Nanobody substitutions against a DUF3568 family protein

A glutamine in a loop just past a helix was the meeting point for the starting nanobody's framework and CDR3 on the target, a DUF3568 family protein from the Bacteroidota/Chlorobiota group. All structures and binding effects described here were computed, and none was measured.

Target sequence: MKYLVRLSFAVLLFLPFINGCQPIVSENENNWITYEVRDGLDYNEAWRVVVDALLTRGYQFETLSKDDGYMKSEWLHETVESQGVEIRTRISVKFTYGRRTVRVKVDEDYLIGYKEPGVDIPRVADLKVELRDRLL

Starting nanobody: QVQLVESGGGLVRPGGSLRLSCAASGSTISSYSLGWYRQAPGKQRELVARITSSGRTFYADSVKGRFTISRDNAKNAVYLQMNSLKPEDTAVYYCNAVRITDELENYWGQGTQVTVSS

Computed backbone of the complex, before any changes:
């Protein structure tokens, strides 16, 4: 069953490769988002905030190492019917030296369709807002 | 230690409804984030819905408007009302409870089968 895929400016680059090859949407952007942890939030609390935010959105963990300041989720598969895509996402998080900076990477694989470049799926958009609100 | 037991699965025709229940024992669930996941044969497990301890809800886009998650802390249970069922909803549905304190607590039920077919 196919969902309608909304065409956008970037879609012209995708059409020749929709046939299941690495799509032109190999805008495999290493989108690291950086959050500066506010002074009143210690590392233990910041760590719990990030873990809670991911779990709340249904992510499970492949790697969870508080001592290394690192976590990596399993792939989360979903259909985003509002955008006509099937996608899987995976979140990686690093706490930098001193544990005062949180870096978050979202990996995206499109299984069916594509999303407009620069537009997050709702799950990811909501995650980014929560982290901004609770870490800064 | 929390044990989770799902019930309410079954065979239903497209367009039908089912209500899944998940009973928890061993601890009260009021401080847990609760969720429903599903897994079809040969596919990866996916989130269906989650309700936090504060009552915030999250849904997979594929089920929004058709499924409703709810919790009843007094009965130590979480529910999934599934309406307008489609063949694509056929899967084993798993209840999940998570809590983060000093440690991550992550509990899963054994699953209940939902089959949507004519």

Numbering is sequential along each chain and follows no antibody scheme. The glutamine, Gln60, hydrogen-bonded to binder Tyr37 and Asn106 and lay against binder Trp108. CDR3 covered the target's hydrophobic Val51, Leu55 and Leu64, while CDR2 sat by target Thr56 and Arg57.

The first step, Ile100→Met/Thr101→Ser/Asp102→Glu in CDR3, was predicted to destabilize the complex. Binder Ile100 had rested on target Val51, Thr101 had grazed target Arg48, and Asp102 had formed a salt bridge with that arginine. The variant could not be placed reliably, so the cause stayed unclear.

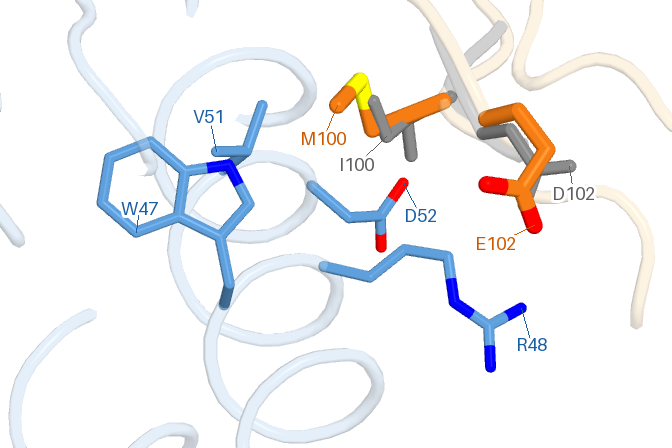
Ile100→Met/Asp102→Glu near target Trp47, Arg48, Val51 and Asp52, with old side chains gray, new ones orange and target residues blue. Only one of the repeated predictions is pictured each time, with dashes for its possible hydrogen bonds; a bond that most other predictions lack is treated as absent in the text.

Ser33→Gly/Thr52→Leu/Asn106→Met, one substitution in each CDR, was predicted to destabilize the complex greatly. Binder Ser33 had lacked a steady partner, but Thr52 had touched target Thr56, and methionine could hardly reproduce the Asn106 hydrogen bond to target Gln60. No dependable pose emerged to show what mattered.

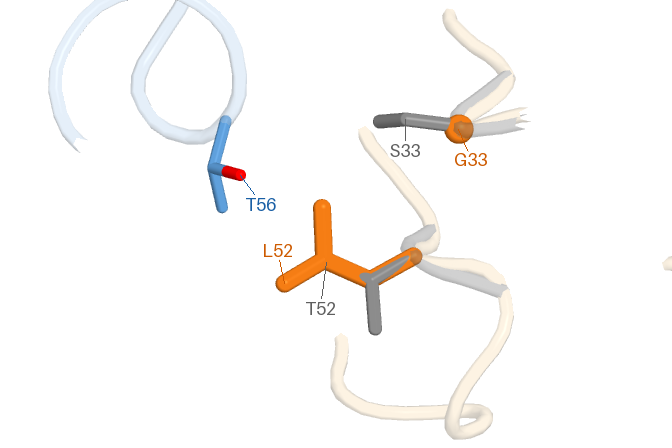
Thr52→Leu/Ser33→Gly laid onto the earlier pose, with target Thr56.

Val98→Met/Ile100→Tyr/Leu104→Tyr in CDR3 was predicted to stabilize the complex and became the current lead. Met98 kept target Leu55 and reached Gly58 and Gln60. Tyr100 kept target Val51, added packing against Trp47, Arg48 and Leu64, and hydrogen-bonded to Trp47. Tyr104 traded target Leu55 for Phe61, retained Leu64, and hydrogen-bonded to Gln60 and the Phe61 backbone. Framework Lys43 and Glu46 also gained polar contacts with target Glu86 and Thr79. The larger side chains probably filled the hydrophobic patch better, though none could be credited alone.

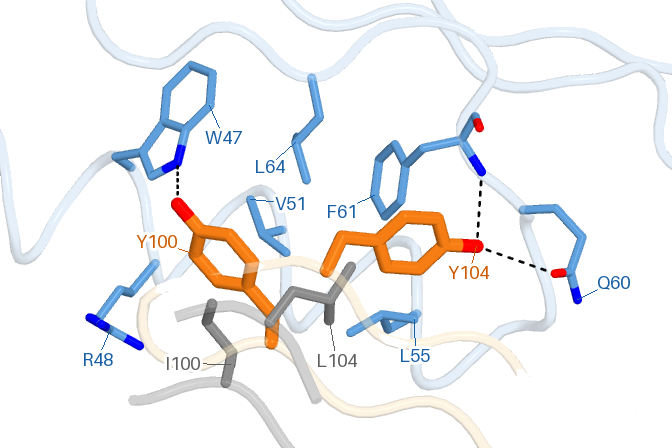
Ile100→Tyr/Leu104→Tyr with target Trp47, Val51, Gln60, Phe61 and Leu64.

With Asn96→Asp at the base of CDR3, the prediction was a strongly destabilized complex. Only a faint contact with target Gln60 disappeared, too little to explain the result. A poorly solvated new charge was one possible cause.

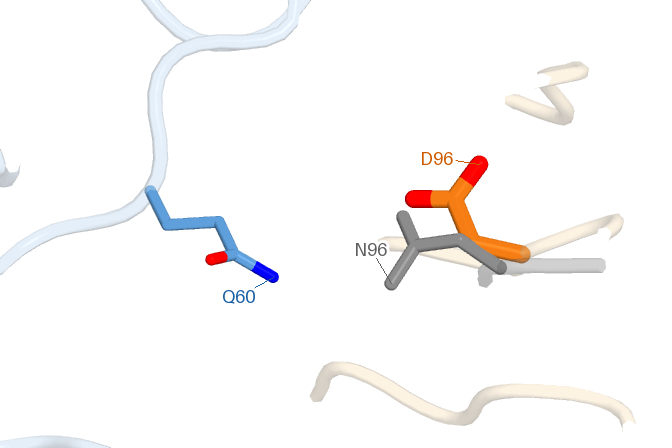
Asn96→Asp beside target Gln60.

Arg50→Ser/Arg56→Lys/Tyr104→Leu left predicted stability about unchanged and was not kept. In CDR2, Ser50 hydrogen-bonded to the target backbone at Thr56 instead of Leu55, and Lys56 moved the salt bridge from target Glu130 to Asp126. Leu104 still lay against target Phe61 and Leu64, without tyrosine's hydrogen bonds. Gains and losses may have cancelled.

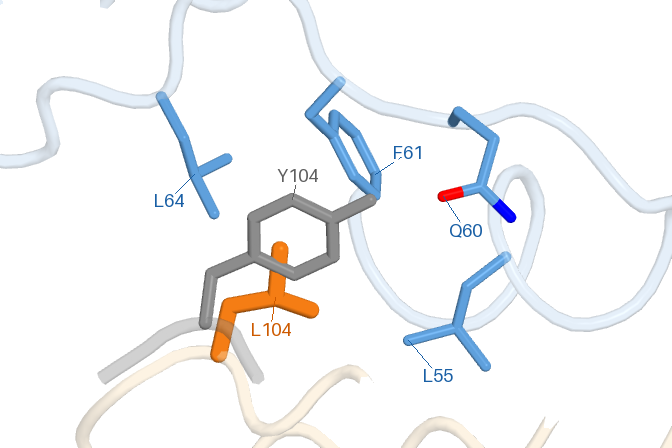
Tyr104→Leu with target Leu55, Gln60, Phe61 and Leu64.

The next step, Arg50→Ser/Tyr100→Arg/Asp102→Tyr, was predicted to destabilize the complex severely. It removed the binder's ring from target Trp47, Val51 and Leu64, whereas Asp102 had by then only brushed target Arg48. A charge at position 100 may have suited that patch poorly, but there was no trustworthy pose to check.

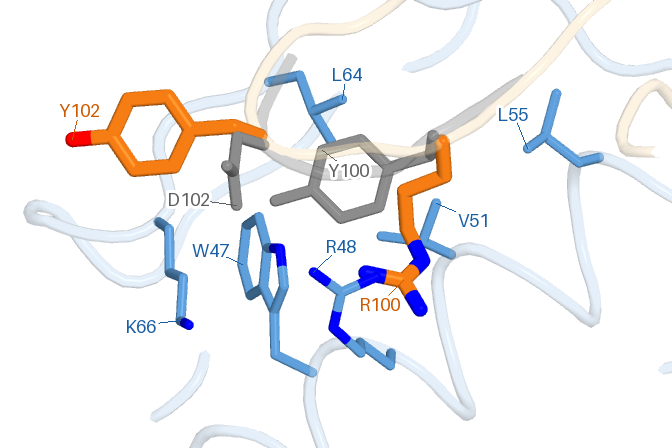
Tyr100→Arg/Asp102→Tyr laid onto the earlier pose, near target Trp47, Arg48, Val51 and Leu64.

Tyr104→Met alone was predicted to destabilize the complex by a wide margin. Tyrosine had supplied packing and hydrogen bonds around target Gln60, Phe61 and Leu64, and the variant's placement was uncertain. Since leucine had been tolerated in combination, methionine's shape or flexibility may have mattered beyond the missing hydroxyl.

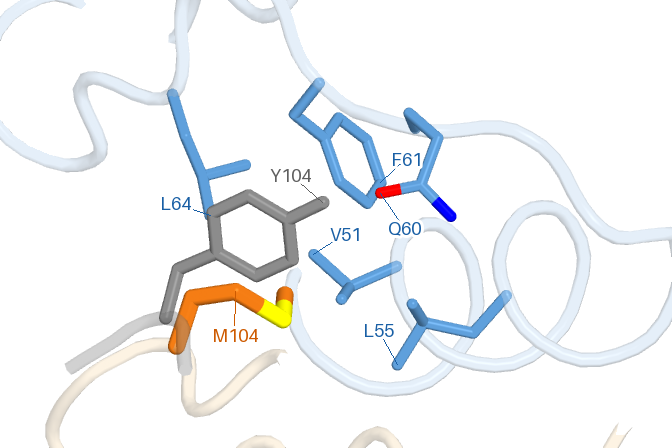
Tyr104→Met among target Leu55, Gln60, Phe61 and Leu64.

Arg50→Thr in CDR2 was predicted to stabilize the complex and joined the CDR3 substitutions in the current lead. Arginine had hydrogen-bonded to the target's Leu55 backbone and leaned on Arg57 and Gly58, while threonine bonded to the target's Thr56 backbone. A short, neutral side chain plausibly kept a backbone anchor while removing positive charge near target Arg57. Serine had made the same bond, with any benefit perhaps masked by its companion substitutions.

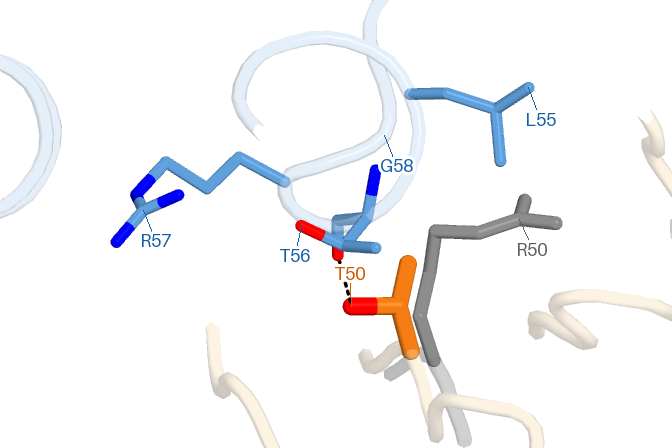
Arg50→Thr beside target Leu55, Thr56, Arg57 and Gly58.

For Arg99→Pro in CDR3, the computed effect was to destabilize the complex. Neither residue did more than graze the target, but the binder shifted. Its Ser53 gained a hydrogen bond to target Arg48, while its framework lost the hydrogen bond to target Gly58, the salt bridge to Glu86 and a contact with His77. Proline may have reshaped the loop.

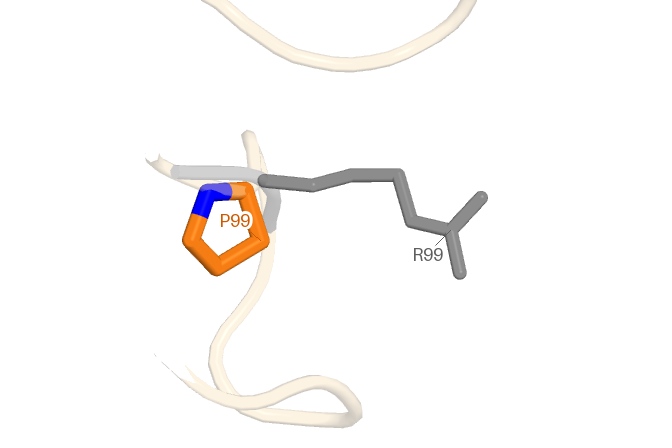
Arg99→Pro, with the old binder laid onto the new pose.

Asn106→Ile in CDR3 was predicted to destabilize the complex. Isoleucine packed against target Gln60, which asparagine now only skimmed, and the binder's Tyr100 backbone gained a hydrogen bond to target Arg48. Binder Arg56 also neared the like-charged target Arg134, but the contacts gave no clear explanation.

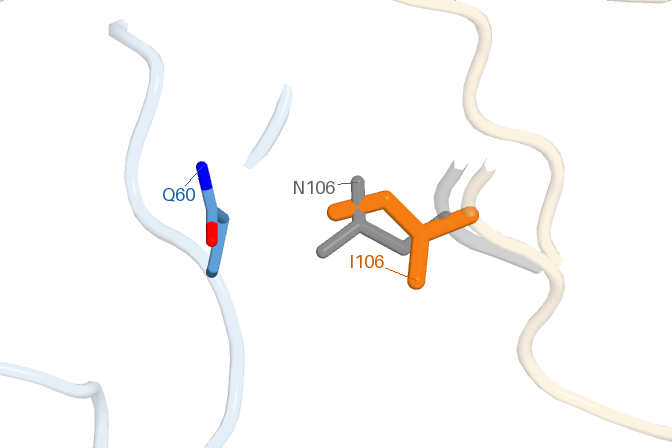
Asn106→Ile next to target Gln60.

Arg56→Leu/Tyr59→Ile/Tyr104→Pro sharply destabilized the modelled complex. The substitutions removed the charge that paired with target Glu130 and the ring that covered target Phe61 and Leu64. Either loss could have contributed, and no reliable pose was obtained.

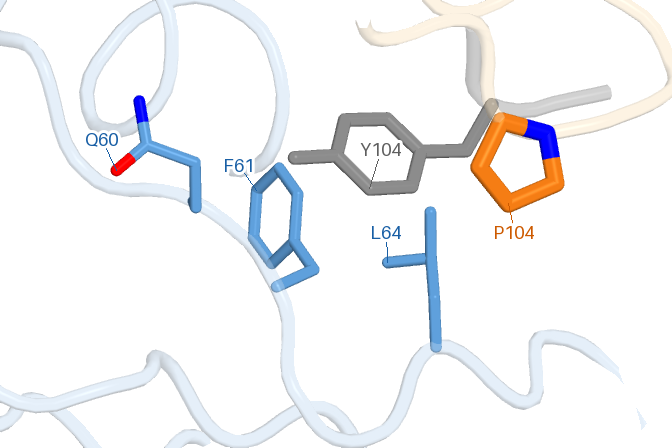
Tyr104→Pro laid onto the earlier pose, with target Gln60, Phe61 and Leu64.

On its own, Tyr59→Ile in the binder's CDR2 made little difference to predicted stability and was not adopted. Both side chains merely brushed target Arg123, suggesting that the previous loss had come mainly from the other substitutions.

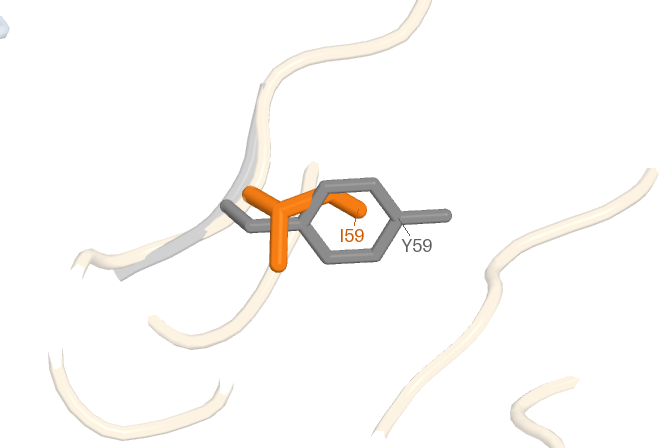
Tyr59→Ile on the binder.

Tyr59→Glu/Thr101→Trp/Tyr104→Phe was predicted to destabilize the complex heavily. Neither Glu59 nor Trp101 held a steady contact, and the backbone hydrogen bond from position 101 to target Arg48 vanished. Phe104 packed against target Leu55, Phe61 and Leu64 but lacked the hydroxyl that had bonded to the Phe61 backbone. Framework hydrogen bonds to target His77 and Thr79 went too, so the cost may have been distributed.

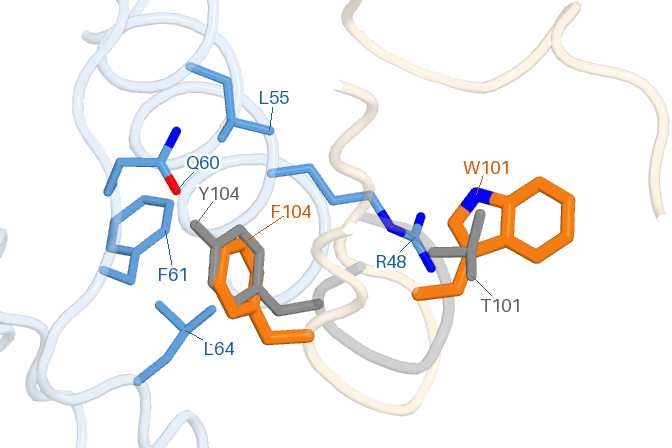
Tyr104→Phe/Thr101→Trp with target Arg48, Leu55, Phe61 and Leu64.

A large destabilization was predicted for Thr50→Pro/Met98→Phe/Asn106→Asp. Proline removed the hydroxyl facing target Thr56, a rigid ring replaced the methionine fitted against target Leu55, Gly58, Tyr59 and Gln60, and aspartate added charge near that glutamine. Lacking a credible pose, the variant could not distinguish these effects.

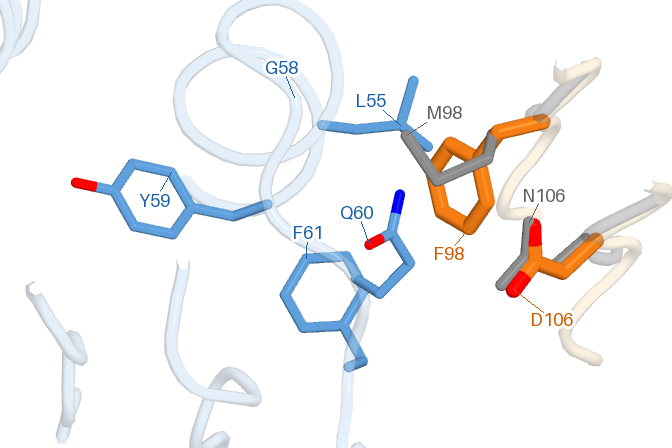
Met98→Phe/Asn106→Asp laid onto the earlier pose, by target Leu55, Gly58, Tyr59 and Gln60.

Thr50→His/Tyr100→Ala/Tyr104→Val was expected to destabilize the complex greatly. His50 hydrogen-bonded to the target backbone at Leu55 and Thr56, but Ala100 gave up the contacts around target Trp47 and touched only Phe61. Val104 kept its packing without the hydrogen bond, and framework contacts with target Leu76 and His77 were lost. Losing both tyrosines was a plausible cause, though not an isolated one.

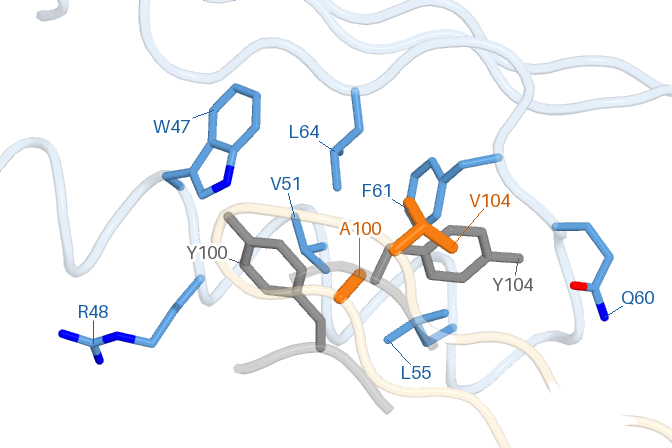
Tyr100→Ala/Tyr104→Val with target Trp47, Val51, Phe61 and Leu64.

Arg56→Pro in CDR2 was predicted to destabilize the complex. Arginine had formed a salt bridge with target Glu130 despite lying near target Arg57, whereas proline found no steady partner. The bridge apparently outweighed the repulsion, although proline may also have strained the backbone.

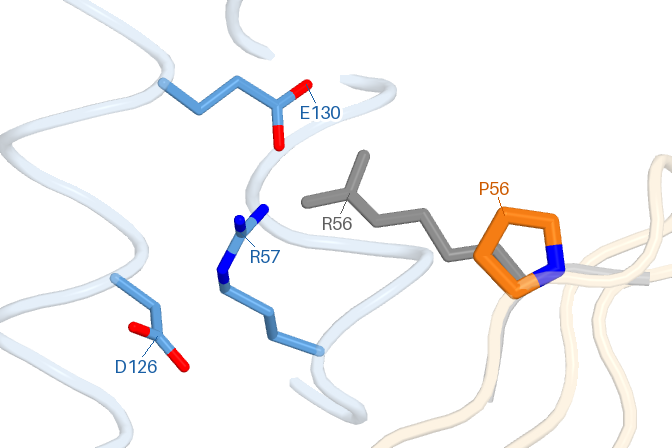
Arg56→Pro near target Arg57, Asp126 and Glu130.

Tyr59→Phe in the binder was predicted neither to stabilize nor to destabilize the complex appreciably, and the current lead stood. A glancing contact with target Arg123 became a hydrogen bond from the Phe59 backbone, while binder Asp61 lost one to target Ser82.

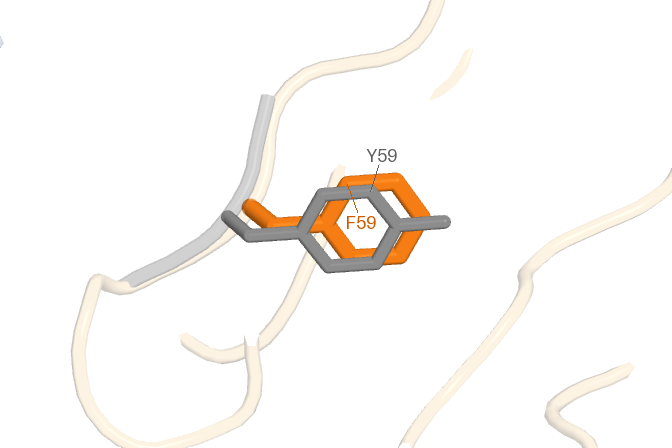
Tyr59→Phe on the binder.

The best design overall carried Arg50→Thr/Val98→Met/Ile100→Tyr/Leu104→Tyr. It was predicted to form a far more stable complex than the starting nanobody, with moderate confidence in the modelled interface.

Final nanobody: QVQLVESGGGLVRPGGSLRLSCAASGSTISSYSLGWYRQAPGKQRELVATITSSGRTFYADSVKGRFTISRDNAKNAVYLQMNSLKPEDTAVYYCNAMRYTDEYENYWGQGTQVTVSS

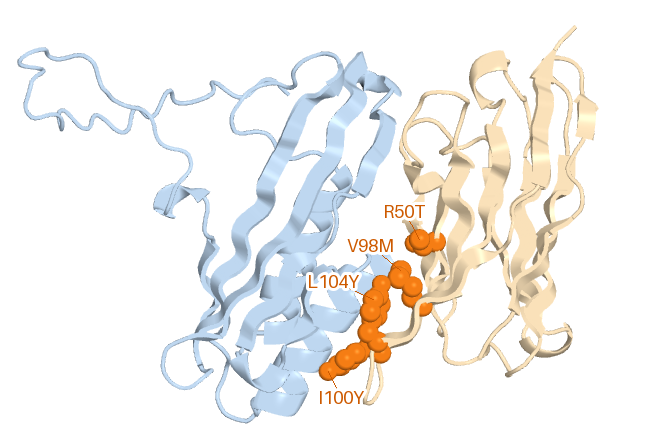
The whole final complex, with the target pale blue, the binder pale orange and side chains that differ from the start as orange spheres.

The predictions favored large CDR3 side chains over the target's hydrophobic patch: a flexible Met98 between target Leu55 and Gln60, Tyr100 against target Trp47 and Val51, and Tyr104 against target Phe61 and Leu64, each tyrosine adding a hydrogen bond. In CDR2 they favored a small, polar Thr50 at the target's Thr56 backbone and, apparently, a positive residue at 56 within reach of target Glu130 or Asp126. The framework also carried much of the modelled interface, with Tyr37 and Trp108 at target Gln60, and Lys43, Glu46, Leu47 and Asp61 along the target stretch from Leu76 to Glu86.

Binder position 59 tolerated isoleucine or phenylalanine without predicted gain. The predictions disfavored aspartate at binder position 96, proline at 56 or 99, methionine at 104 and isoleucine at 106, each tested alone, as well as both combinations that removed Tyr100.